A methionine, set in a loop between helices, stands out in the binding site of this bacterial protein, a WXG100 family type VII secretion target. The binder is a nanobody, numbered sequentially along its chain. All structures and binding effects here are model predictions, and experiments might show otherwise.

Target sequence: MALNPQQYAQLKAFRDLIATTMDRLGQAQSQAALSQTVGDIAPRWDDVDGDFANVLRDVGNSVWTMPFAQVRPTVSAIVGHLGQQLGEVDQELASG

Starting nanobody: EVQLVESGGGLVQAGGSLRLSCVASGITSSSRLMAWYRQPPGNERDWVATIFRGDPEYADSVKGRFTVSRDNAKNTLYLQMNSLEPEDTATYYCWDLLRRIWGQGTLVTVSS

Structure prediction before any mutation:
């Protein structure tokens, strides 16, 4: 059945969080930028997907233990996952 | 204490196949991000593949030939390597993002 207004607003907020996270991660071009981006974004995920919030924090910490170029593919894998999630949310929003 | 143990390496002729395994000790989260890296002789460690929540990503050099997968019930990460080339010769390492640890590696030698 169609989403009621509260359900729609909640799903829209989740959609916007996913999209913002993807954009911010994609814009981080350095070790310092990634660390700052994660610090800004991970807390937004604490009440939405706490395990994912911790994955983001772990990515931010890994740039101090391995070269940024070696961390970039991990960031890309996370963005790819978020992209699939965004597509699912967008389909749900369009149906309702 | 958490450890990663890679296995399945060996000597194989070009065109052959190998399947690497990485067993993680301890309790693991289904949200865990894991990856394969490799270090060719005399070179830096290079990324090979990552899997996060069932979503794999691959380096261009291995796309279509390698497949990463994970069996959460067995806490095991796999790397299926097909159509092996001499350039794939390296020590292969499993990496666990959550604990930021490496395994000891397993040597893959591809002879021409």

That methionine, the target's M66, lies against nanobody W95 and W102. The binder's CDR2 faces the target's D49, F52 and H81, while CDR3 meets the helix bearing D58 and V59. Each round tests replacements in the binder against the template, the best design so far.

Round 1. What does L98I in CDR3 do?

Result: It is predicted to impair binding. L98 only grazes the target's D58, and the isoleucine variant has no reliable pose. So faint a contact does not explain the loss.

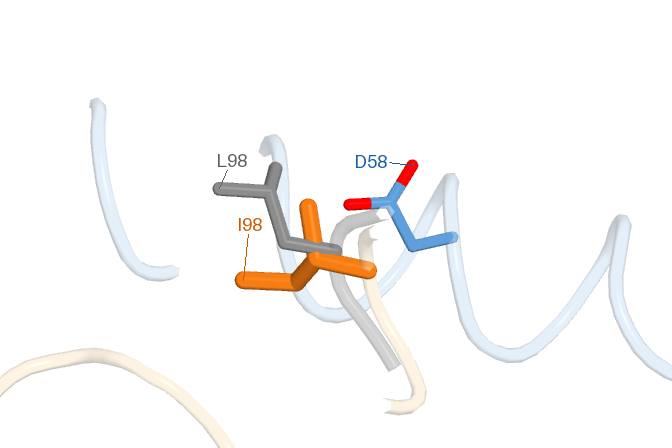
L98I near target D58, with the old side chain gray, the new one orange and target residues blue. These views use one predicted model apiece and draw its polar contacts as dashes; only those that persist from model to model count as bonds in the text.

Round 2. How do E57D in CDR2 and L97Q in CDR3 fare together?

Result: Predicted affinity decreases. E57 rests on the target's A77, and L97 on its D58 and V59. Shortening the first or making the second polar could weaken packing, but the variant's placement is uncertain and the effects cannot be separated.

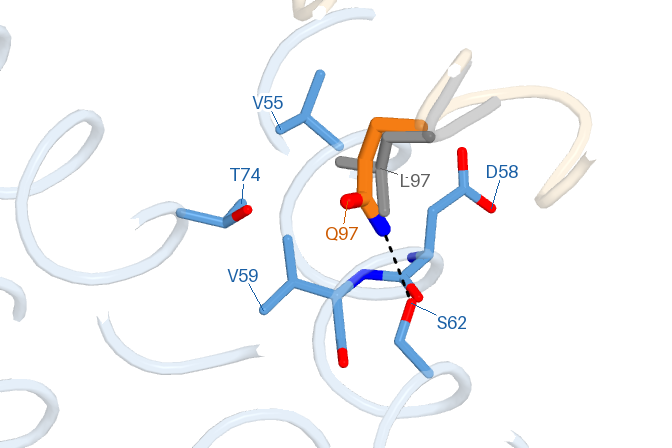
L97Q with target V55, D58, V59, S62 and T74.

Round 3. What follows from R53Y and D55G, both in CDR2?

Result: The variant is a poorer predicted binder, with no dependable pose. R53 forms a salt bridge with the target's D49 and lies against H81, to which D55 hydrogen-bonds. Tyrosine lacks the charge and glycine the side chain, so either loss may matter.

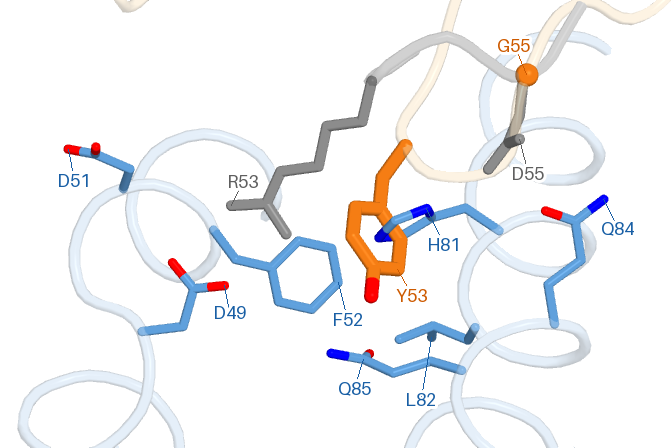
R53Y and D55G, overlaid on the earlier pose, with target D49, F52 and H81.

Round 4. What happens when R53V is paired with L98I?

Result: The pair is predicted to impair binding, and its position on the target is unresolved. Valine cannot keep arginine's salt bridge to target D49, but L98I is unfavorable alone, so the valine's share is unknown.

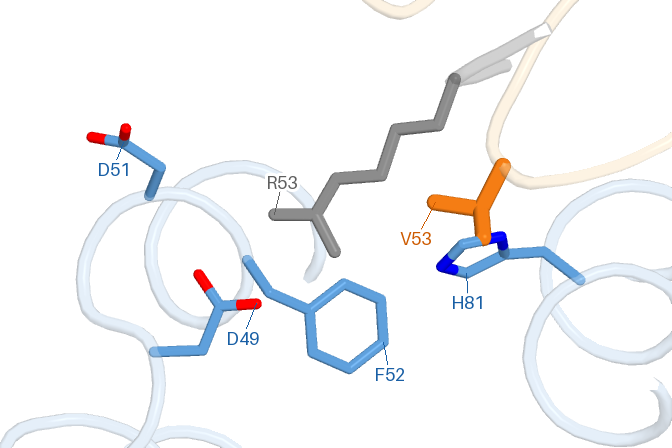
R53V, overlaid on the earlier pose, with target D49, D51, F52 and H81.

Round 5. What does R53G do by itself?

Result: Predicted affinity decreases, and no trustworthy pose emerges. This single change suggests that arginine's pairing with target D49 or its packing on H81 is useful, though glycine might also loosen the loop.

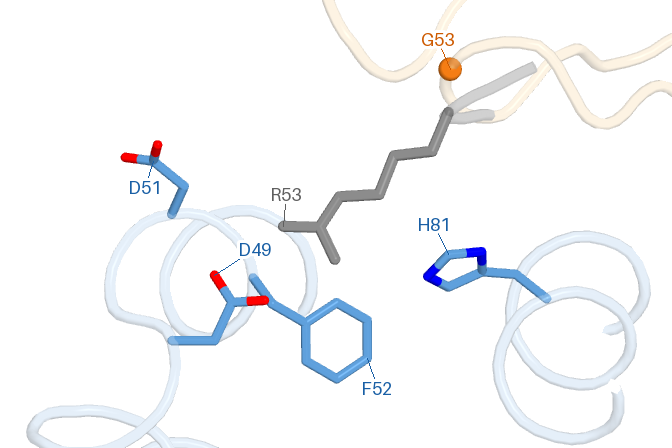
R53G, overlaid on the earlier pose, with target D49, D51, F52 and H81.

Round 6. How does F52L in CDR2 affect the design?

Result: It gives a poorer predicted binder. The binder's F52 nestles among the target's F52, V55, I78 and H81. The smaller leucine may cover this patch less well in this template, though the variant cannot be placed with confidence.

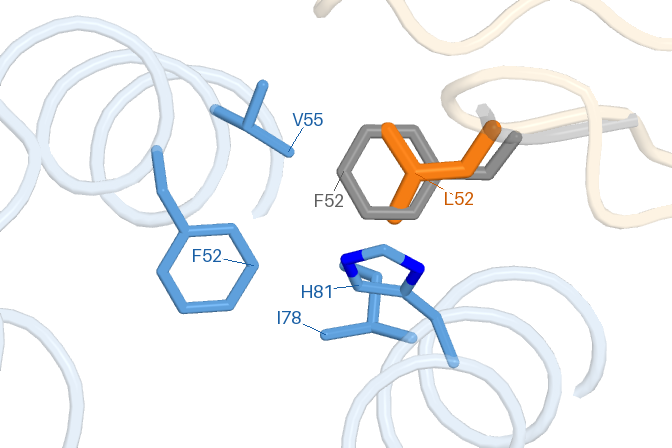
Binder F52L with target F52, V55, I78 and H81.

Round 7. What comes of combining L33F in CDR1 with L97Y?

Result: The combination is predicted to impair binding. L33 touches target T74 and I78, while L97 touches D58 and V59. Either new ring might fit badly, but without a settled pose or separate tests, neither can be blamed.

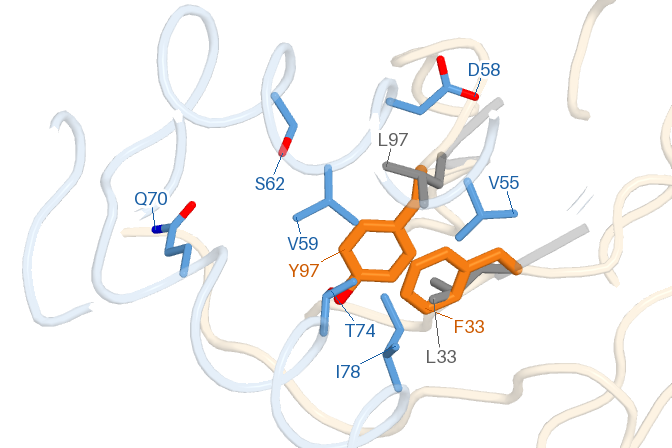
L33F and L97Y, overlaid on the earlier pose, with target D58, V59, T74 and I78.

Round 8. What is the effect of L97W?

Result: Predicted affinity increases, and this becomes the template. Leucine meets target D58 and V59, whereas tryptophan spreads across V59, S62, M66, V71 and T74. Its broad ring plausibly suits this largely nonpolar surface. Elsewhere, binder L33 gains contact with target V55, and binder T50 gains a hydrogen bond to T74.

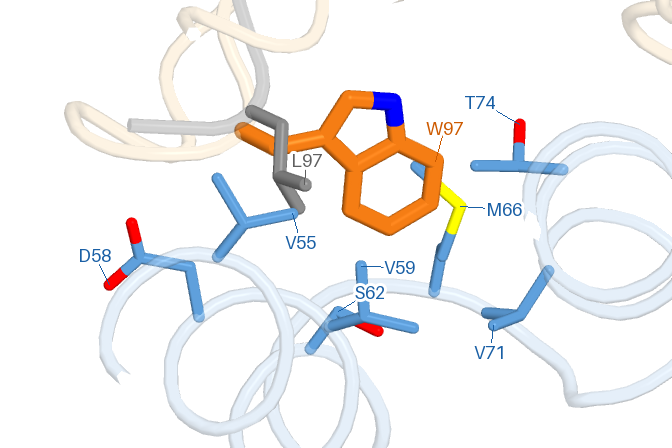
L97W with target V59, S62, M66, V71 and T74.

Round 9. How does W97N compare with this template?

Result: It is a far poorer predicted binder, lacking a reliable pose. Small, polar asparagine probably cannot replace tryptophan's coverage of the target's V59, M66 and V71.

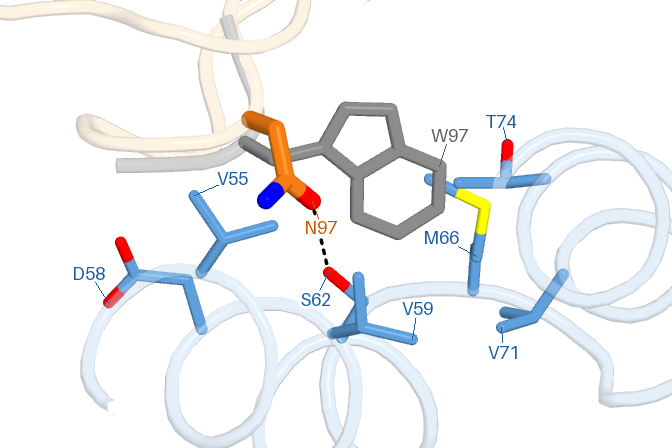
W97N with target V59, S62, M66, V71 and T74.

Round 10. What does L33Y do?

Result: Predicted affinity decreases sharply. L33 now sits against target V55 and T74. A rigid ring tipped with a hydroxyl may not fit there, although the modelled arrangement is too uncertain to show a clash.

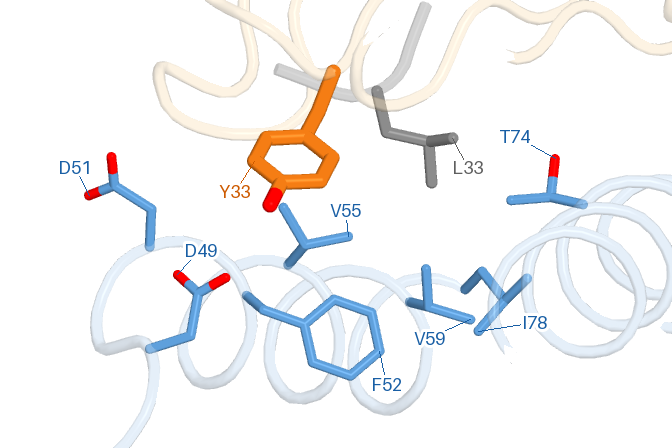
L33Y with target V55, V59, T74 and I78.

Round 11. What happens with T50K in CDR2?

Result: It is predicted to impair binding severely, leaving the pose in doubt. T50 hydrogen-bonds to target T74 and lies against A77. Lysine likely forfeits that bond and pushes a long, charged chain into a space suited to a short one.

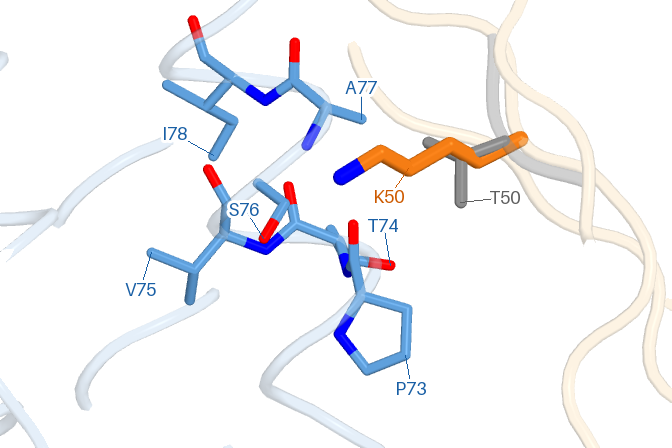
T50K, overlaid on the earlier pose, with target P73, T74, A77 and I78.

Round 12. How does L33K fare?

Result: The variant is a much poorer predicted binder, with no convincing placement. Leucine's partners, target V55 and T74, offer no opposite charge to lysine. Together with round 10, this suggests a preference for a compact, nonpolar side chain.

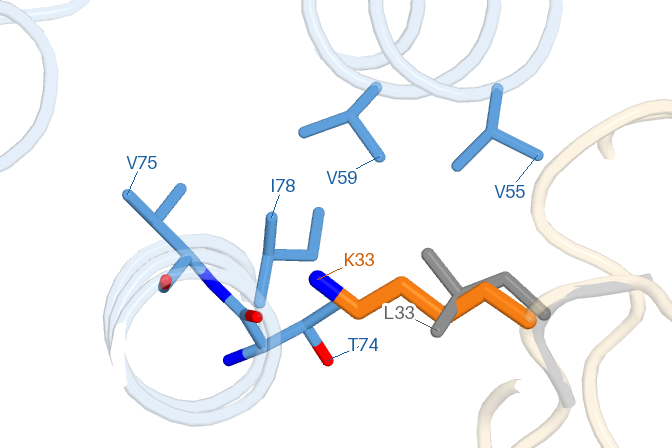
L33K, overlaid on the earlier pose, with target V55, V59, T74 and I78.

Round 13. What follows from L98S?

Result: It is predicted to improve binding and is carried forward. L98 presses on target D58 in the template, whereas serine only brushes it. A small, polar group may suit this acidic neighbor better than leucine or isoleucine, though the contacts alone do not explain the gain.

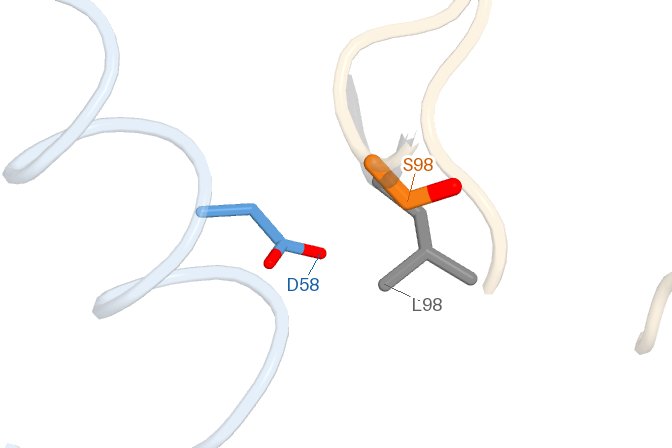
L98S with target D58.

Round 14. What do F52Y in CDR2 and R100K in CDR3 do together?

Result: Predicted affinity is about the same, so the template stays. Tyrosine keeps phenylalanine's contacts with target F52, V55 and H81. R100 by now only skims target D58, N61 and T65. Lysine hydrogen-bonds to the D58 backbone and leans on T65, with no net benefit from the pair.

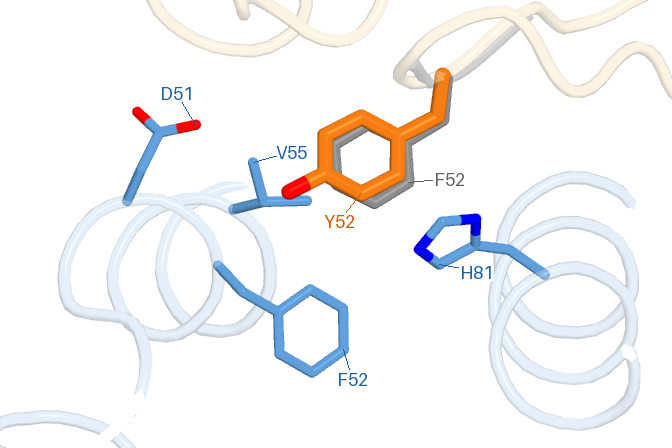
Binder F52Y with target D51, F52, V55 and H81.

Round 15. What does F52Y do alone?

Result: Predicted binding is essentially unchanged, and the replacement is not kept. Either ring contacts target F52, V55 and H81, so the added hydroxyl seems tolerated but unproductive.

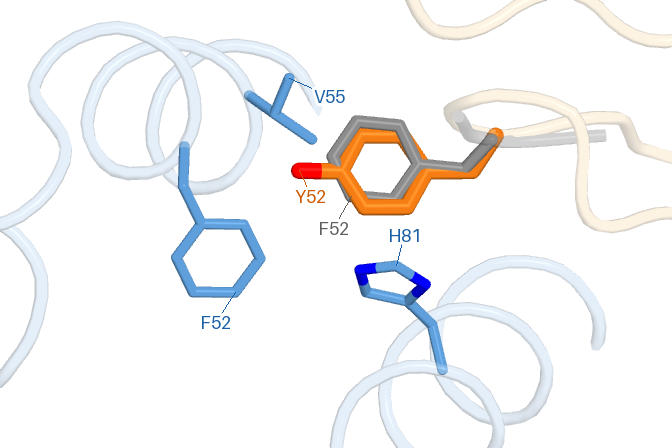
Binder F52Y with target F52, V55 and H81.

Round 16. What is the effect of R100T?

Result: The variant is a comparable predicted binder, and the template stands. Threonine rests on target T65 in place of arginine's glancing contacts. Although R100 forms a salt bridge with D58 in the starting design, its charge appears dispensable in this template.

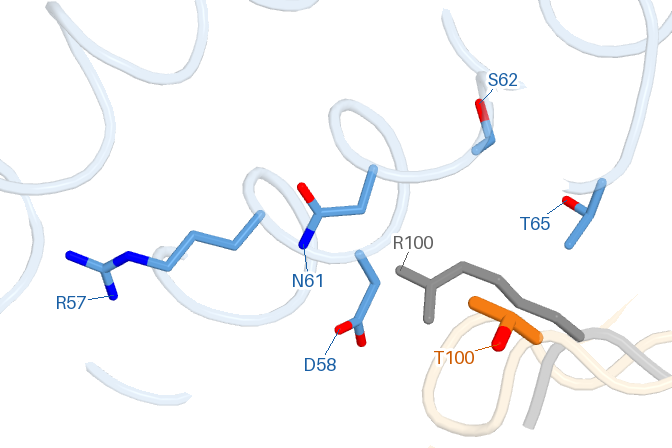
R100T with target D58, N61, S62 and T65.

Round 17. What happens when F52L is combined with W97F?

Result: Predicted affinity increases greatly, and both replacements are kept. L52 retains target V55 and H81 but leaves the target's F52. F97 retains V59, S62 and T74 but leaves M66 and V71. Meanwhile, R32 in CDR1 gains packing on target N54 and a salt bridge with D58, and binder R53 loses contact with H81.

The smaller side chains may let the nanobody settle differently, bringing R32 into reach. Neither replacement can take the credit alone. F52L is unfavorable in round 6, so its effect may depend on the surrounding residues.

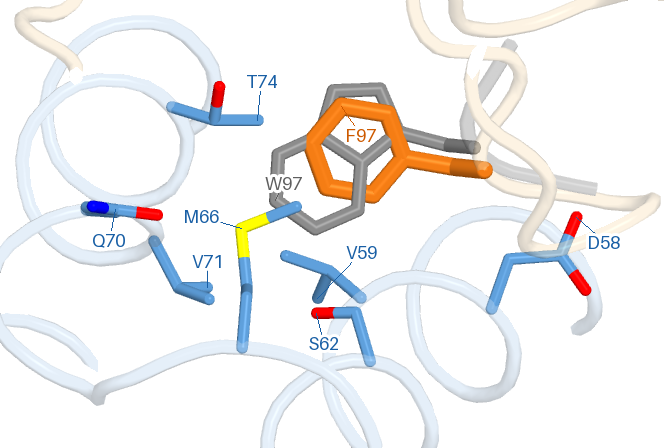
W97F with target D58, V59, S62 and T74.

The best design overall carries F52L, L97F and L98S. It is a far better predicted binder than the start, with a confidently modelled interface.

Final nanobody: EVQLVESGGGLVQAGGSLRLSCVASGITSSSRLMAWYRQPPGNERDWVATILRGDPEYADSVKGRFTVSRDNAKNTLYLQMNSLEPEDTATYYCWDFSRRIWGQGTLVTVSS

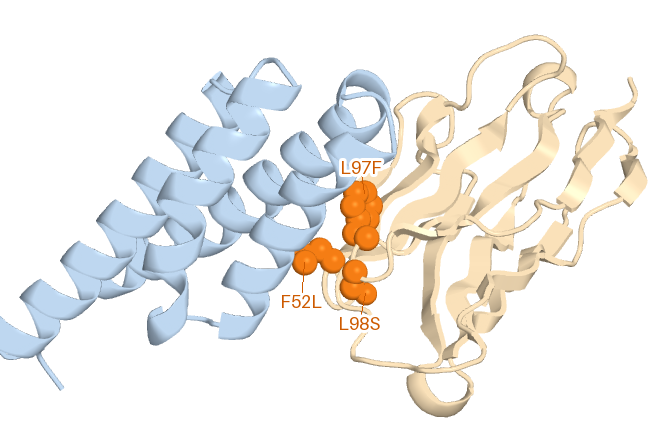
The whole final complex, with the target pale blue, the binder pale orange and side chains that differ from the start as orange spheres.

The predictions favor a nonpolar center with polar contacts around it. Binder position 97 is best served by a hydrophobic ring, phenylalanine or tryptophan, over target V59, S62 and T74. Leucine at 33 and threonine at 50 suit target T74. Position 52 favors a hydrophobic side chain against V55 and H81, with leucine succeeding only alongside F97 and S98.

Around this center, the favored design pairs binder R53 with target D49, R32 with D58, and D55 with H81. Binder W95 and W102 cover M66, and framework Y37 and R45 hydrogen-bond to Q70, although these four, like R32, are never varied. Position 98 favors serine over leucine, while position 100 accepts arginine, lysine or threonine.

The predictions argue against tyrosine or lysine at 33, lysine at 50, glycine at 53, asparagine at 97 and isoleucine at 98.